# Substitutions in a nanobody against a Holdemania nucleotide kinase

The target is a nucleotide kinase from Holdemania, or possibly one domain of it.

Target sequence: MKKVIFISGTMGSGKSTVSRLCSEQLTRSVWLDGDWCWMMHPFQVNDQTKAMVLNNITYLLNQFLAQPDFDYILFSWVMDDPETVRSILNRLLGEFTFYHFTLSPSPAQLRRQLQSDIDRGLRTPDCLERSLARLPHYDDIDSEKIETTGREPRSIAREILFRLR

Starting nanobody, numbered sequentially along the chain: QVQLVETGGGSVQAGDSLTLSCAASERISSAVSMGWYRQVPGKEREPVAALESSGDTPNYADSVEGRFTISRDNAKNTMYLRMSSLKPEDTAVYYCAAKYELEGNKFYTYWGQGTQVTVSS

Computed backbone of the complex, before any changes:
Amino acid sequence: MKKVIFISGTMGSGKSTVSRLCSEQLTRSVWLDGDWCWMMHPFQVNDQTKAMVLNNITYLLNQFLAQPDFDYILFSWVMDDPETVRSILNRLLGEFTFYHFTLSPSPAQLRRQLQSDIDRGLRTPDCLERSLARLPHYDDIDSEKIETTGREPRSIAREILFRLR
Amino acid sequence: QVQLVETGGGSVQAGDSLTLSCAASERISSAVSMGWYRQVPGKEREPVAALESSGDTPNYADSVEGRFTISRDNAKNTMYLRMSSLKPEDTAVYYCAAKYELEGNKFYTYWGQGTQVTVSS
Repeated sequence: MKKVIFISGTMGSGKSTVSRLCSEQLTRSVWLDGDWCWMMHPFQVNDQTKAMVLNNITYLLNQFLAQPDFDYILFSWVMDDPETVRSILNRLLGEFTFYHFTLSPSPAQLRRQLQSDIDRGLRTPDCLERSLARLPHYDDIDSEKIETTGREPRSIAREILFRLR
Repeated sequence: QVQLVETGGGSVQAGDSLTLSCAASERISSAVSMGWYRQVPGKEREPVAALESSGDTPNYADSVEGRFTISRDNAKNTMYLRMSSLKPEDTAVYYCAAKYELEGNKFYTYWGQGTQVTVSS
């Protein structure tokens, strides 16, 4: 039976790095980052583009589920709203086991990581408060929480891989 | 095993209405989602309308929004698709589908056998 793995976390929580490391260790896997479905210019957020992005995400995930060559389908996205998670999951077809992990850094570690990214020019300064504001939203997400404070991405990925077993 | 049986298909003229029914062998109130899909020969099966059990918030394909209505009757264990203002491009085999979450976070999608809808000009 295929395994569908959602990896959620706020901006700066390390979800892209952890997801990449997991995908590289899983034979017959494919990874989708939800942010790849927002690579438009200019960046346009409205009800129509949100609906389009959800439709594209679910279409891609269903294509992966239909492909016999994959045993693991990984999806990483912010997913701090239970409705977003439910909307995607309920549109997935076929037979699979569902796993959902949330990367949970301490607020202090999250602030340090984001400030470092801002200092390097990788993120705009306003992302810090937006990301911190999202952190408590994950209390409402029915997921397995992975404490990430002070941990290397490879150690976090290894824990996720162990829980898939 | 869930069995789904579609009824109500047939041949009609453009502008007519039809209502499709999907009777289920298991409680539809326990499904995480239910919906209607359609398929034209040689093309992929496409979504038409869907209902989530918890939100009762219908979703429609752009091509049918405003013309089709999905509903369910939990007491009769039946889902419906009311199709109005039918067009020749609505001609397809219509399938109902139901998705269940079972013990161990395992998800299964069950399909009906399909019912033909043919819309003539």

All structures and binding outcomes here are predictions from modeled complexes, not measurements.

## Trial 1: Ser33Asp and Phe107Ile

Together, Ser33Asp and Phe107Ile are predicted to be severely damaging. In the starting binder, Ser33 in CDR1 hydrogen-bonds to the backbone of target Asn90. Phe107 in CDR3 rests against target Leu89, Phe96 and Phe98, and its backbone pairs with that of Phe96. The variant cannot be placed reliably on the target, and neither substitution can be blamed alone. The starting nanobody remains the working design.

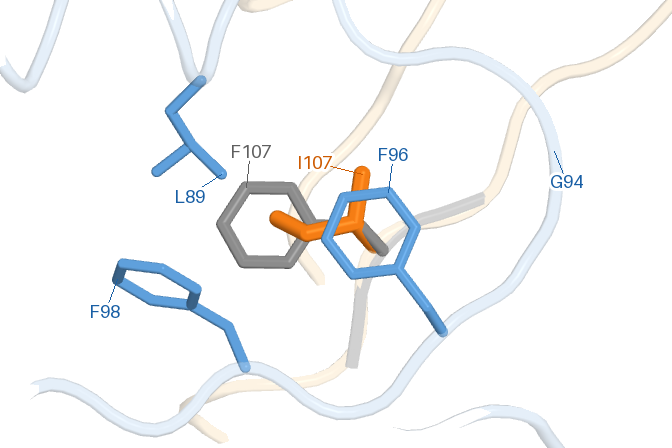
Phe107Ile, old side chain in gray and new in orange, with target Leu89, Phe96 and Phe98 in blue. Only one of the repeated predictions is pictured each time, with dashes for its possible hydrogen bonds; some don't hold up in repeat predictions, and the text doesn't count them.

## Trial 2: Ser33Asn and Lys106Gln

With Ser33Asn and Lys106Gln, predicted affinity falls. Asn33 touches target Asn90 without the serine's hydrogen bond, while Gln106 keeps the lysine's contact with target Met1 but loses Thr97. Binder Glu52 and Lys99 also lose contact with Asn90, and binder Asn105 stops packing against target Phe98. The interface seems to loosen broadly, and both substitutions are dropped.

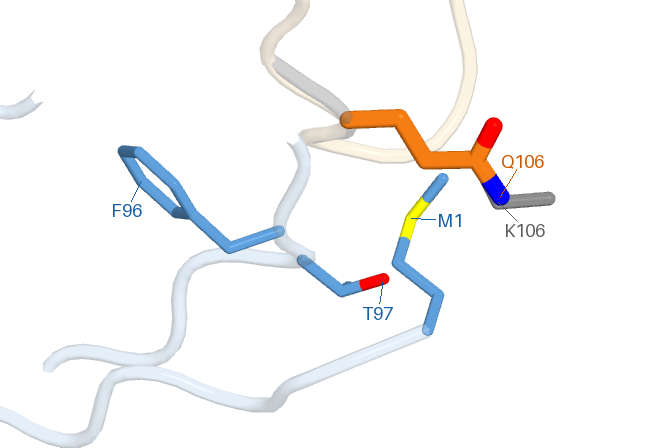
Lys106Gln with target Met1, Phe96 and Thr97.

## Trial 3: Asn59Asp and Phe107Met

Asn59Asp with Phe107Met is expected to hurt badly and is not kept. Binder Asn59, in CDR2, only grazes target Arg91, whereas Phe107 lies against a hydrophobic patch. No dependable complex emerges. Flexible methionine may be a poor substitute for a flat ring, though the added charge could also matter.

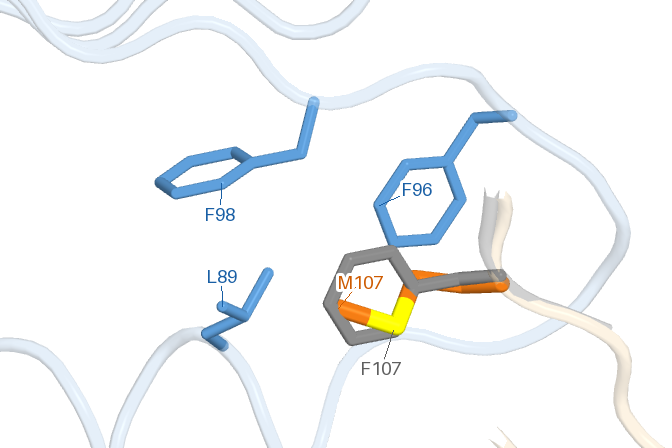
Phe107Met with target Leu89, Phe96 and Phe98.

## Trial 4: Asn105Asp and Lys106Arg

Asn105Asp and Lys106Arg greatly reduce predicted binding. In the working design, Asn105 makes a backbone-to-backbone hydrogen bond with target Phe98, and Lys106 lies against target Met1 and Thr97. Both substitutions look conservative, yet the variant has no clear binding position, leaving no new contacts to explain the loss. Neither is retained.

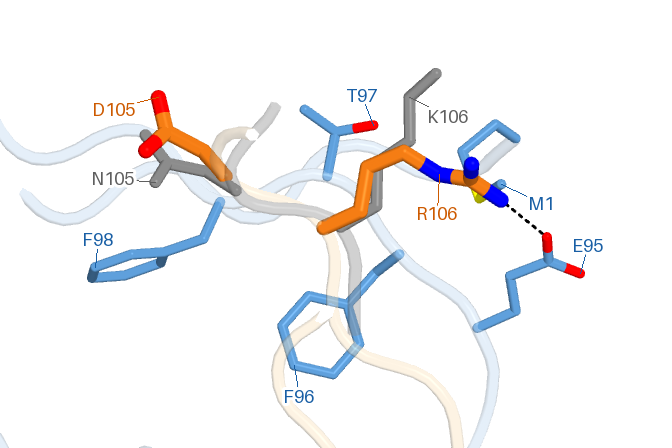
Asn105Asp and Lys106Arg with target Met1, Thr97 and Phe98.

## Trial 5: Lys99Leu and Phe107Tyr

Predicted affinity rises with Lys99Leu and Phe107Tyr. In CDR3, Leu99 gives up the lysine's hydrogen bonds to the backbone of target Leu89 and Leu92 but stays against Asn90. Tyr107 preserves the phenylalanine's packing and backbone bond. Leucine may avoid the cost of stripping water from a charged group, although this trial does not separate the substitutions. Both enter the working design, despite binder Asn105 losing its packing against target Phe98.

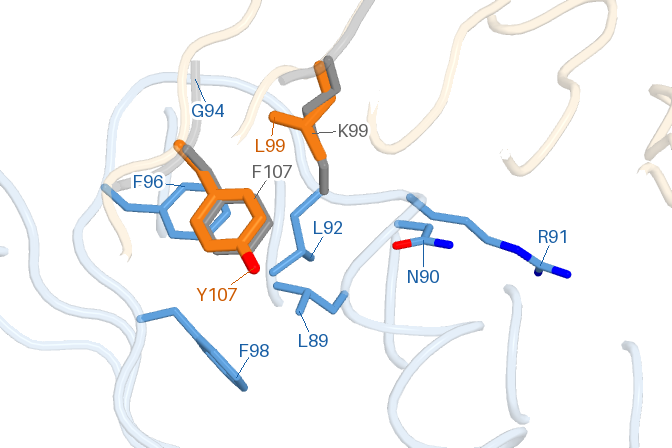
Lys99Leu and Phe107Tyr with target Leu89, Asn90, Leu92, Phe96 and Phe98.

## Trial 6: Glu52Phe

Glu52Phe is predicted to be advantageous. In CDR2, Glu52 touches target Asn90 but sits near another negative charge, target Glu83. Phenylalanine removes that pairing and lies against both Asn90 and Arg91 on the target helix. Relief of repulsion and broader packing plausibly both contribute, and Phe52 is carried forward.

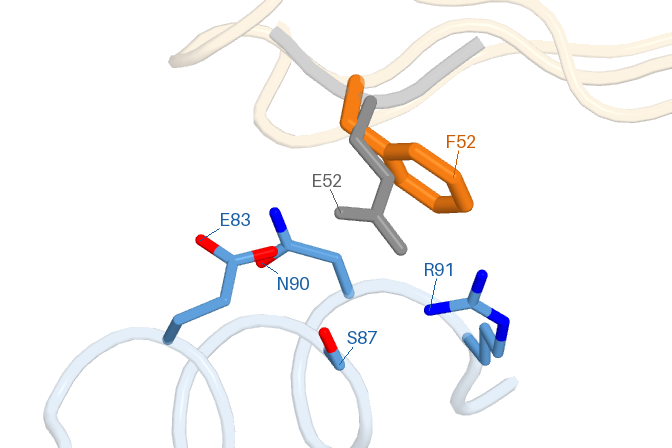
Glu52Phe with target Glu83, Asn90 and Arg91.

## Trial 7: Ser33Met

Ser33Met is expected to hurt. The binder's serine fits against target Asn90 and hydrogen-bonds to its backbone, while methionine only brushes Asn90 and Leu93. The site appears to suit a small hydroxyl group, which agrees with asparagine also losing the bond in trial 2. Ser33 stays.

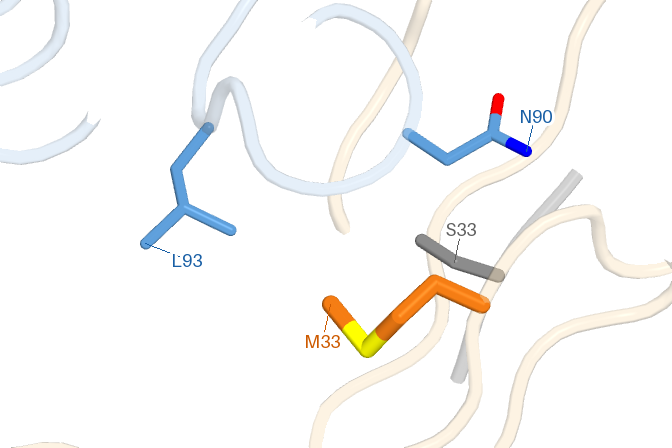
Ser33Met with target Asn90 and Leu93.

## Trial 8: Val32Leu and Leu99Asp

With Val32Leu and Leu99Asp, predicted affinity falls steeply, and the pair is discarded. Binder Val32 and Leu99 both contact target Asn90, but the variant's placement is uncertain. Aspartate may be unwelcome near the backbone oxygens that earlier accepted bonds from Lys99, or the larger Leu32 may crowd the helix.

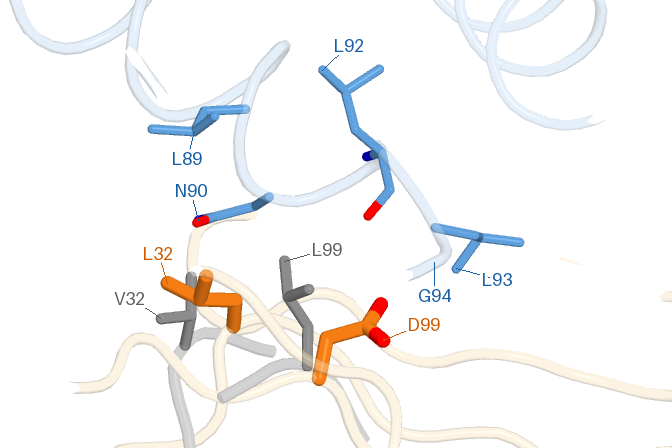
Val32Leu and Leu99Asp with target Leu89, Asn90 and Leu92.

## Trial 9: Phe52Ser and Tyr107Ile

Phe52Ser plus Tyr107Ile is predicted to be highly damaging. The binder loses one ring against target Asn90 and Arg91 and another against Leu89, Phe96 and Phe98, and no longer docks convincingly. Lost packing at either site could be responsible. The working design keeps both rings.

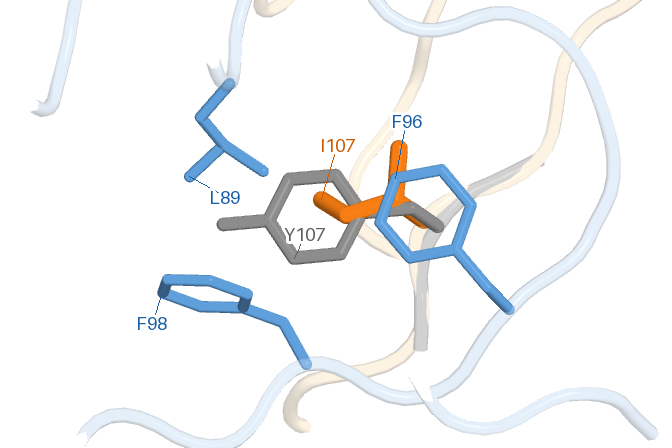
Tyr107Ile laid onto the earlier design's pose, with target Leu89, Phe96 and Phe98.

## Trial 10: Phe52Leu and Tyr108Arg

Phe52Leu and Tyr108Arg leave predicted binding essentially unchanged. Leu52 maintains contact with target Asn90 and Arg91, suggesting that hydrophobic bulk can serve here without a ring. Arg108 loses the tyrosine's contact with target Met1 but stays against Glu95 and adds a salt bridge to it. The substitutions could each be neutral or could offset one another. Neither is adopted.

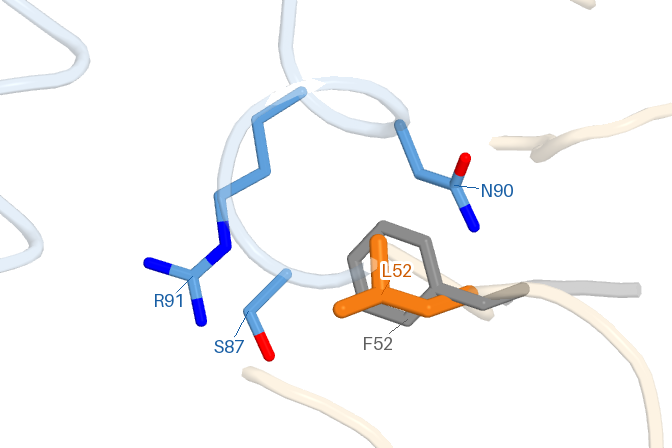
Phe52Leu with target Ser87, Asn90 and Arg91.

## Trial 11: Val32Glu and Lys106Val

Predicted binding is reduced by Val32Glu and Lys106Val. Glu32 hardly reaches target Asn90, against which the valine sits, while Val106 retains the lysine's contact with target Met1. Binder Tyr108 also loses Met1. Weaker packing at either place may explain the decline, and the working design stands.

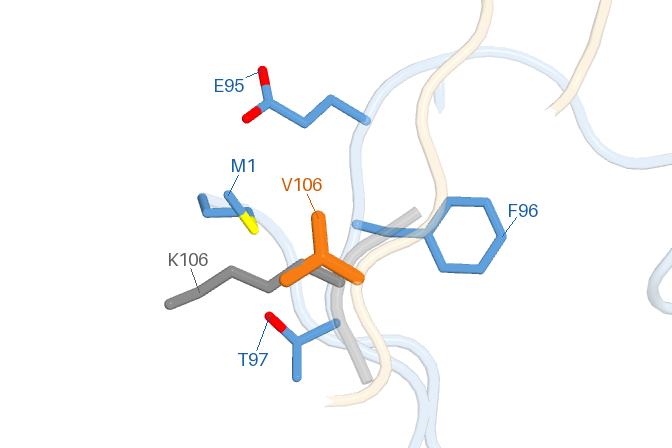
Lys106Val with target Met1, Glu95 and Thr97.

## Trial 12: Asn105Tyr and Tyr107Val

Asn105Tyr and Tyr107Val are expected to hurt severely. The original binder residues pair their backbones with target Phe98 and Phe96, respectively, but the variant yields no trustworthy arrangement. Valine may be too short to cover the hydrophobic patch, and tyrosine may fit poorly at 105. Both are set aside.

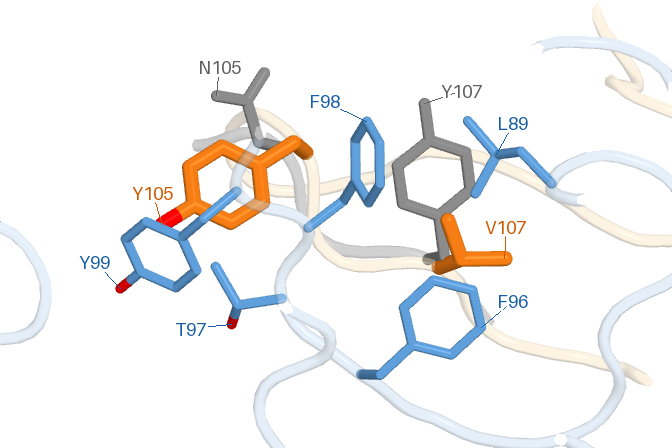
Asn105Tyr and Tyr107Val laid onto the earlier design's pose, with target Leu89, Phe96 and Phe98.

## Trial 13: Val32Pro and Phe52Glu

Val32Pro with Phe52Glu lowers predicted affinity. Pro32, like valine, touches target Asn90. Glu52 also keeps Asn90 and exchanges packing against target Arg91 for a salt bridge. That bridge is not enough to make the pair favorable, consistent with the preference for phenylalanine in trial 6, although proline may carry its own cost. Neither is kept.

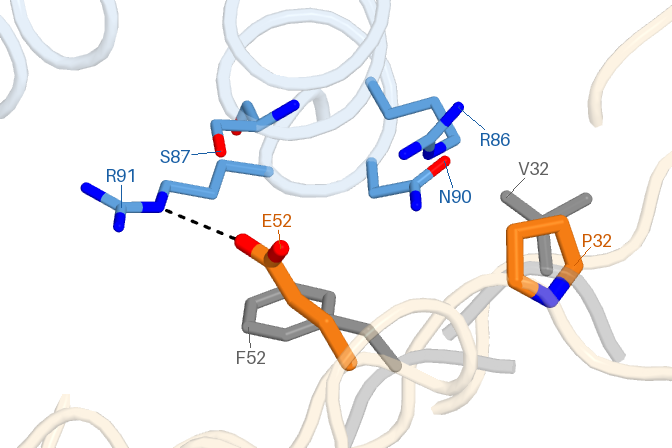
Val32Pro and Phe52Glu with target Asn90 and Arg91.

## Trial 14: Asn105Leu and Tyr107Phe

Predicted binding is sharply reduced by Asn105Leu and Tyr107Phe, so neither goes forward. The modeled complex is too uncertain to show whether the backbone bonds to target Phe98 and Phe96 survive. Since Phe107 is accommodated in the starting binder, suspicion falls on Leu105. Asparagine might support a loop shape that permits backbone pairing.

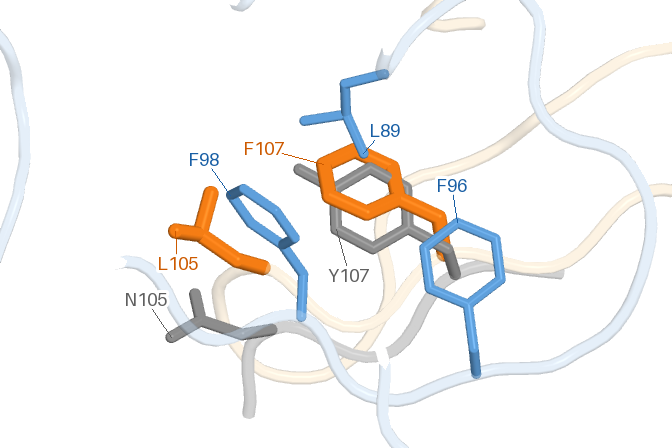
Asn105Leu and Tyr107Phe laid onto the earlier design's pose, with target Leu89, Phe96 and Phe98.

## Trial 15: Val32Tyr and Tyr108Phe

Val32Tyr and Tyr108Phe are predicted to be very damaging. In the working design, Val32 meets target Asn90, and Tyr108 meets target Met1 and Glu95. The variant finds no well-defined position and is dropped. A bulky ring at 32 seems more disruptive than a missing hydroxyl at 108, but neither is tested alone.

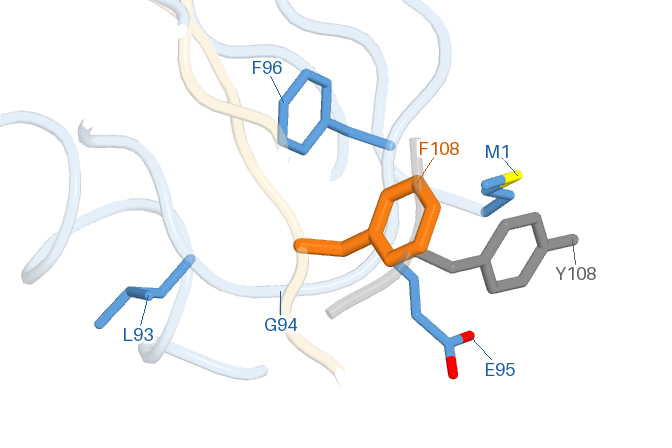
Tyr108Phe laid onto the earlier design's pose, with target Met1 and Glu95.

## Trial 16: Met34Ile and Tyr107Phe

Met34Ile and Tyr107Phe are predicted to be tolerated, with no clear gain, and are not adopted. Neither residue at binder position 34 contacts the target consistently, and Phe107 reproduces the tyrosine's contacts. The hydroxyl therefore looks dispensable, which points indirectly to Lys99Leu for the gain in trial 5 and to Asn105Leu for the loss in trial 14.

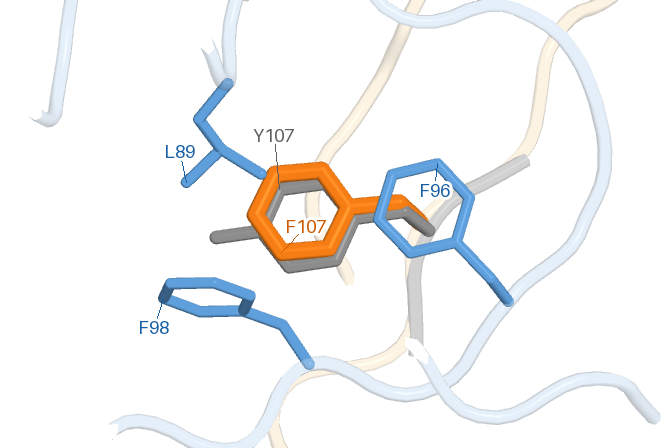
Tyr107Phe with target Leu89, Phe96 and Phe98.

## Trial 17: Gly104Lys and Tyr108Lys

Gly104Lys and Tyr108Lys are expected to help, and both join the working design. Gly104 skims target Thr97, whereas Lys104 has no persistent partner. Lys108 stays against target Glu95 but loses Met1. These contacts do not explain the gain, though added positive charge near Glu95 is one possible cause.

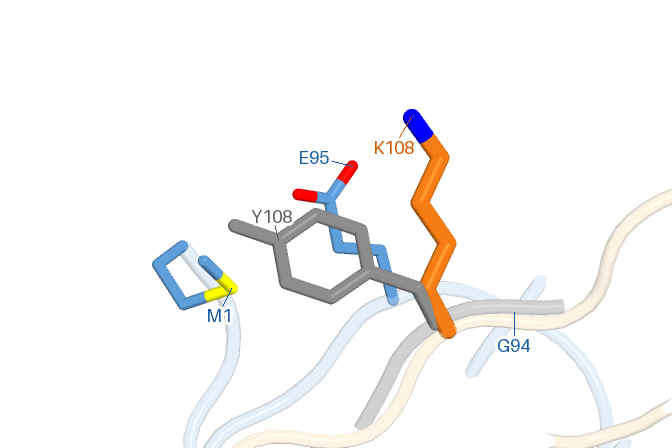
Tyr108Lys with target Met1, Gly94 and Glu95.

## The resulting design

The best design carries Glu52Phe, Lys99Leu, Gly104Lys, Phe107Tyr and Tyr108Lys. Its predicted binding is greatly improved over the start, and its interface is modeled with confidence.

Final sequence: QVQLVETGGGSVQAGDSLTLSCAASERISSAVSMGWYRQVPGKEREPVAALFSSGDTPNYADSVEGRFTISRDNAKNTMYLRMSSLKPEDTAVYYCAALYELEKNKYKTYWGQGTQVTVSS

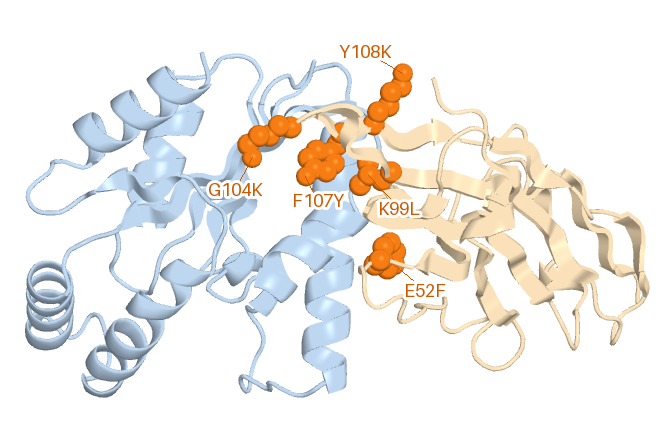
The final complex, with the target pale blue, the binder pale orange and side chains that differ from the start as orange spheres.

## What this target wants from a binder

The predictions favor a CDR3 whose backbone pairs with the target's, joining binder positions 105, 107 and 109 to target Phe98, Phe96 and Gly94. They favor asparagine at 105 and an aromatic residue, tyrosine or phenylalanine, at 107 to cover target Leu89, Phe96 and Phe98. Every variant that replaces Asn105 or removes the ring at 107 fares far worse, although each also carries another substitution.

Around target Asn90, the favored binder residues are valine at 32, a small hydrogen-bonding serine at 33, leucine at 99 and a hydrophobic side chain at 52, where phenylalanine has the best support. Framework Tyr37 and Trp111 rest against target Leu93 but are never varied. Lysines at binder positions 104 and 108 are favored as a pair.

The predictions argue against glutamate at 52 and longer side chains at 33 and, less certainly, against aspartate at 99 or replacing Val32. On this surface, an added salt bridge does not guarantee better predicted binding.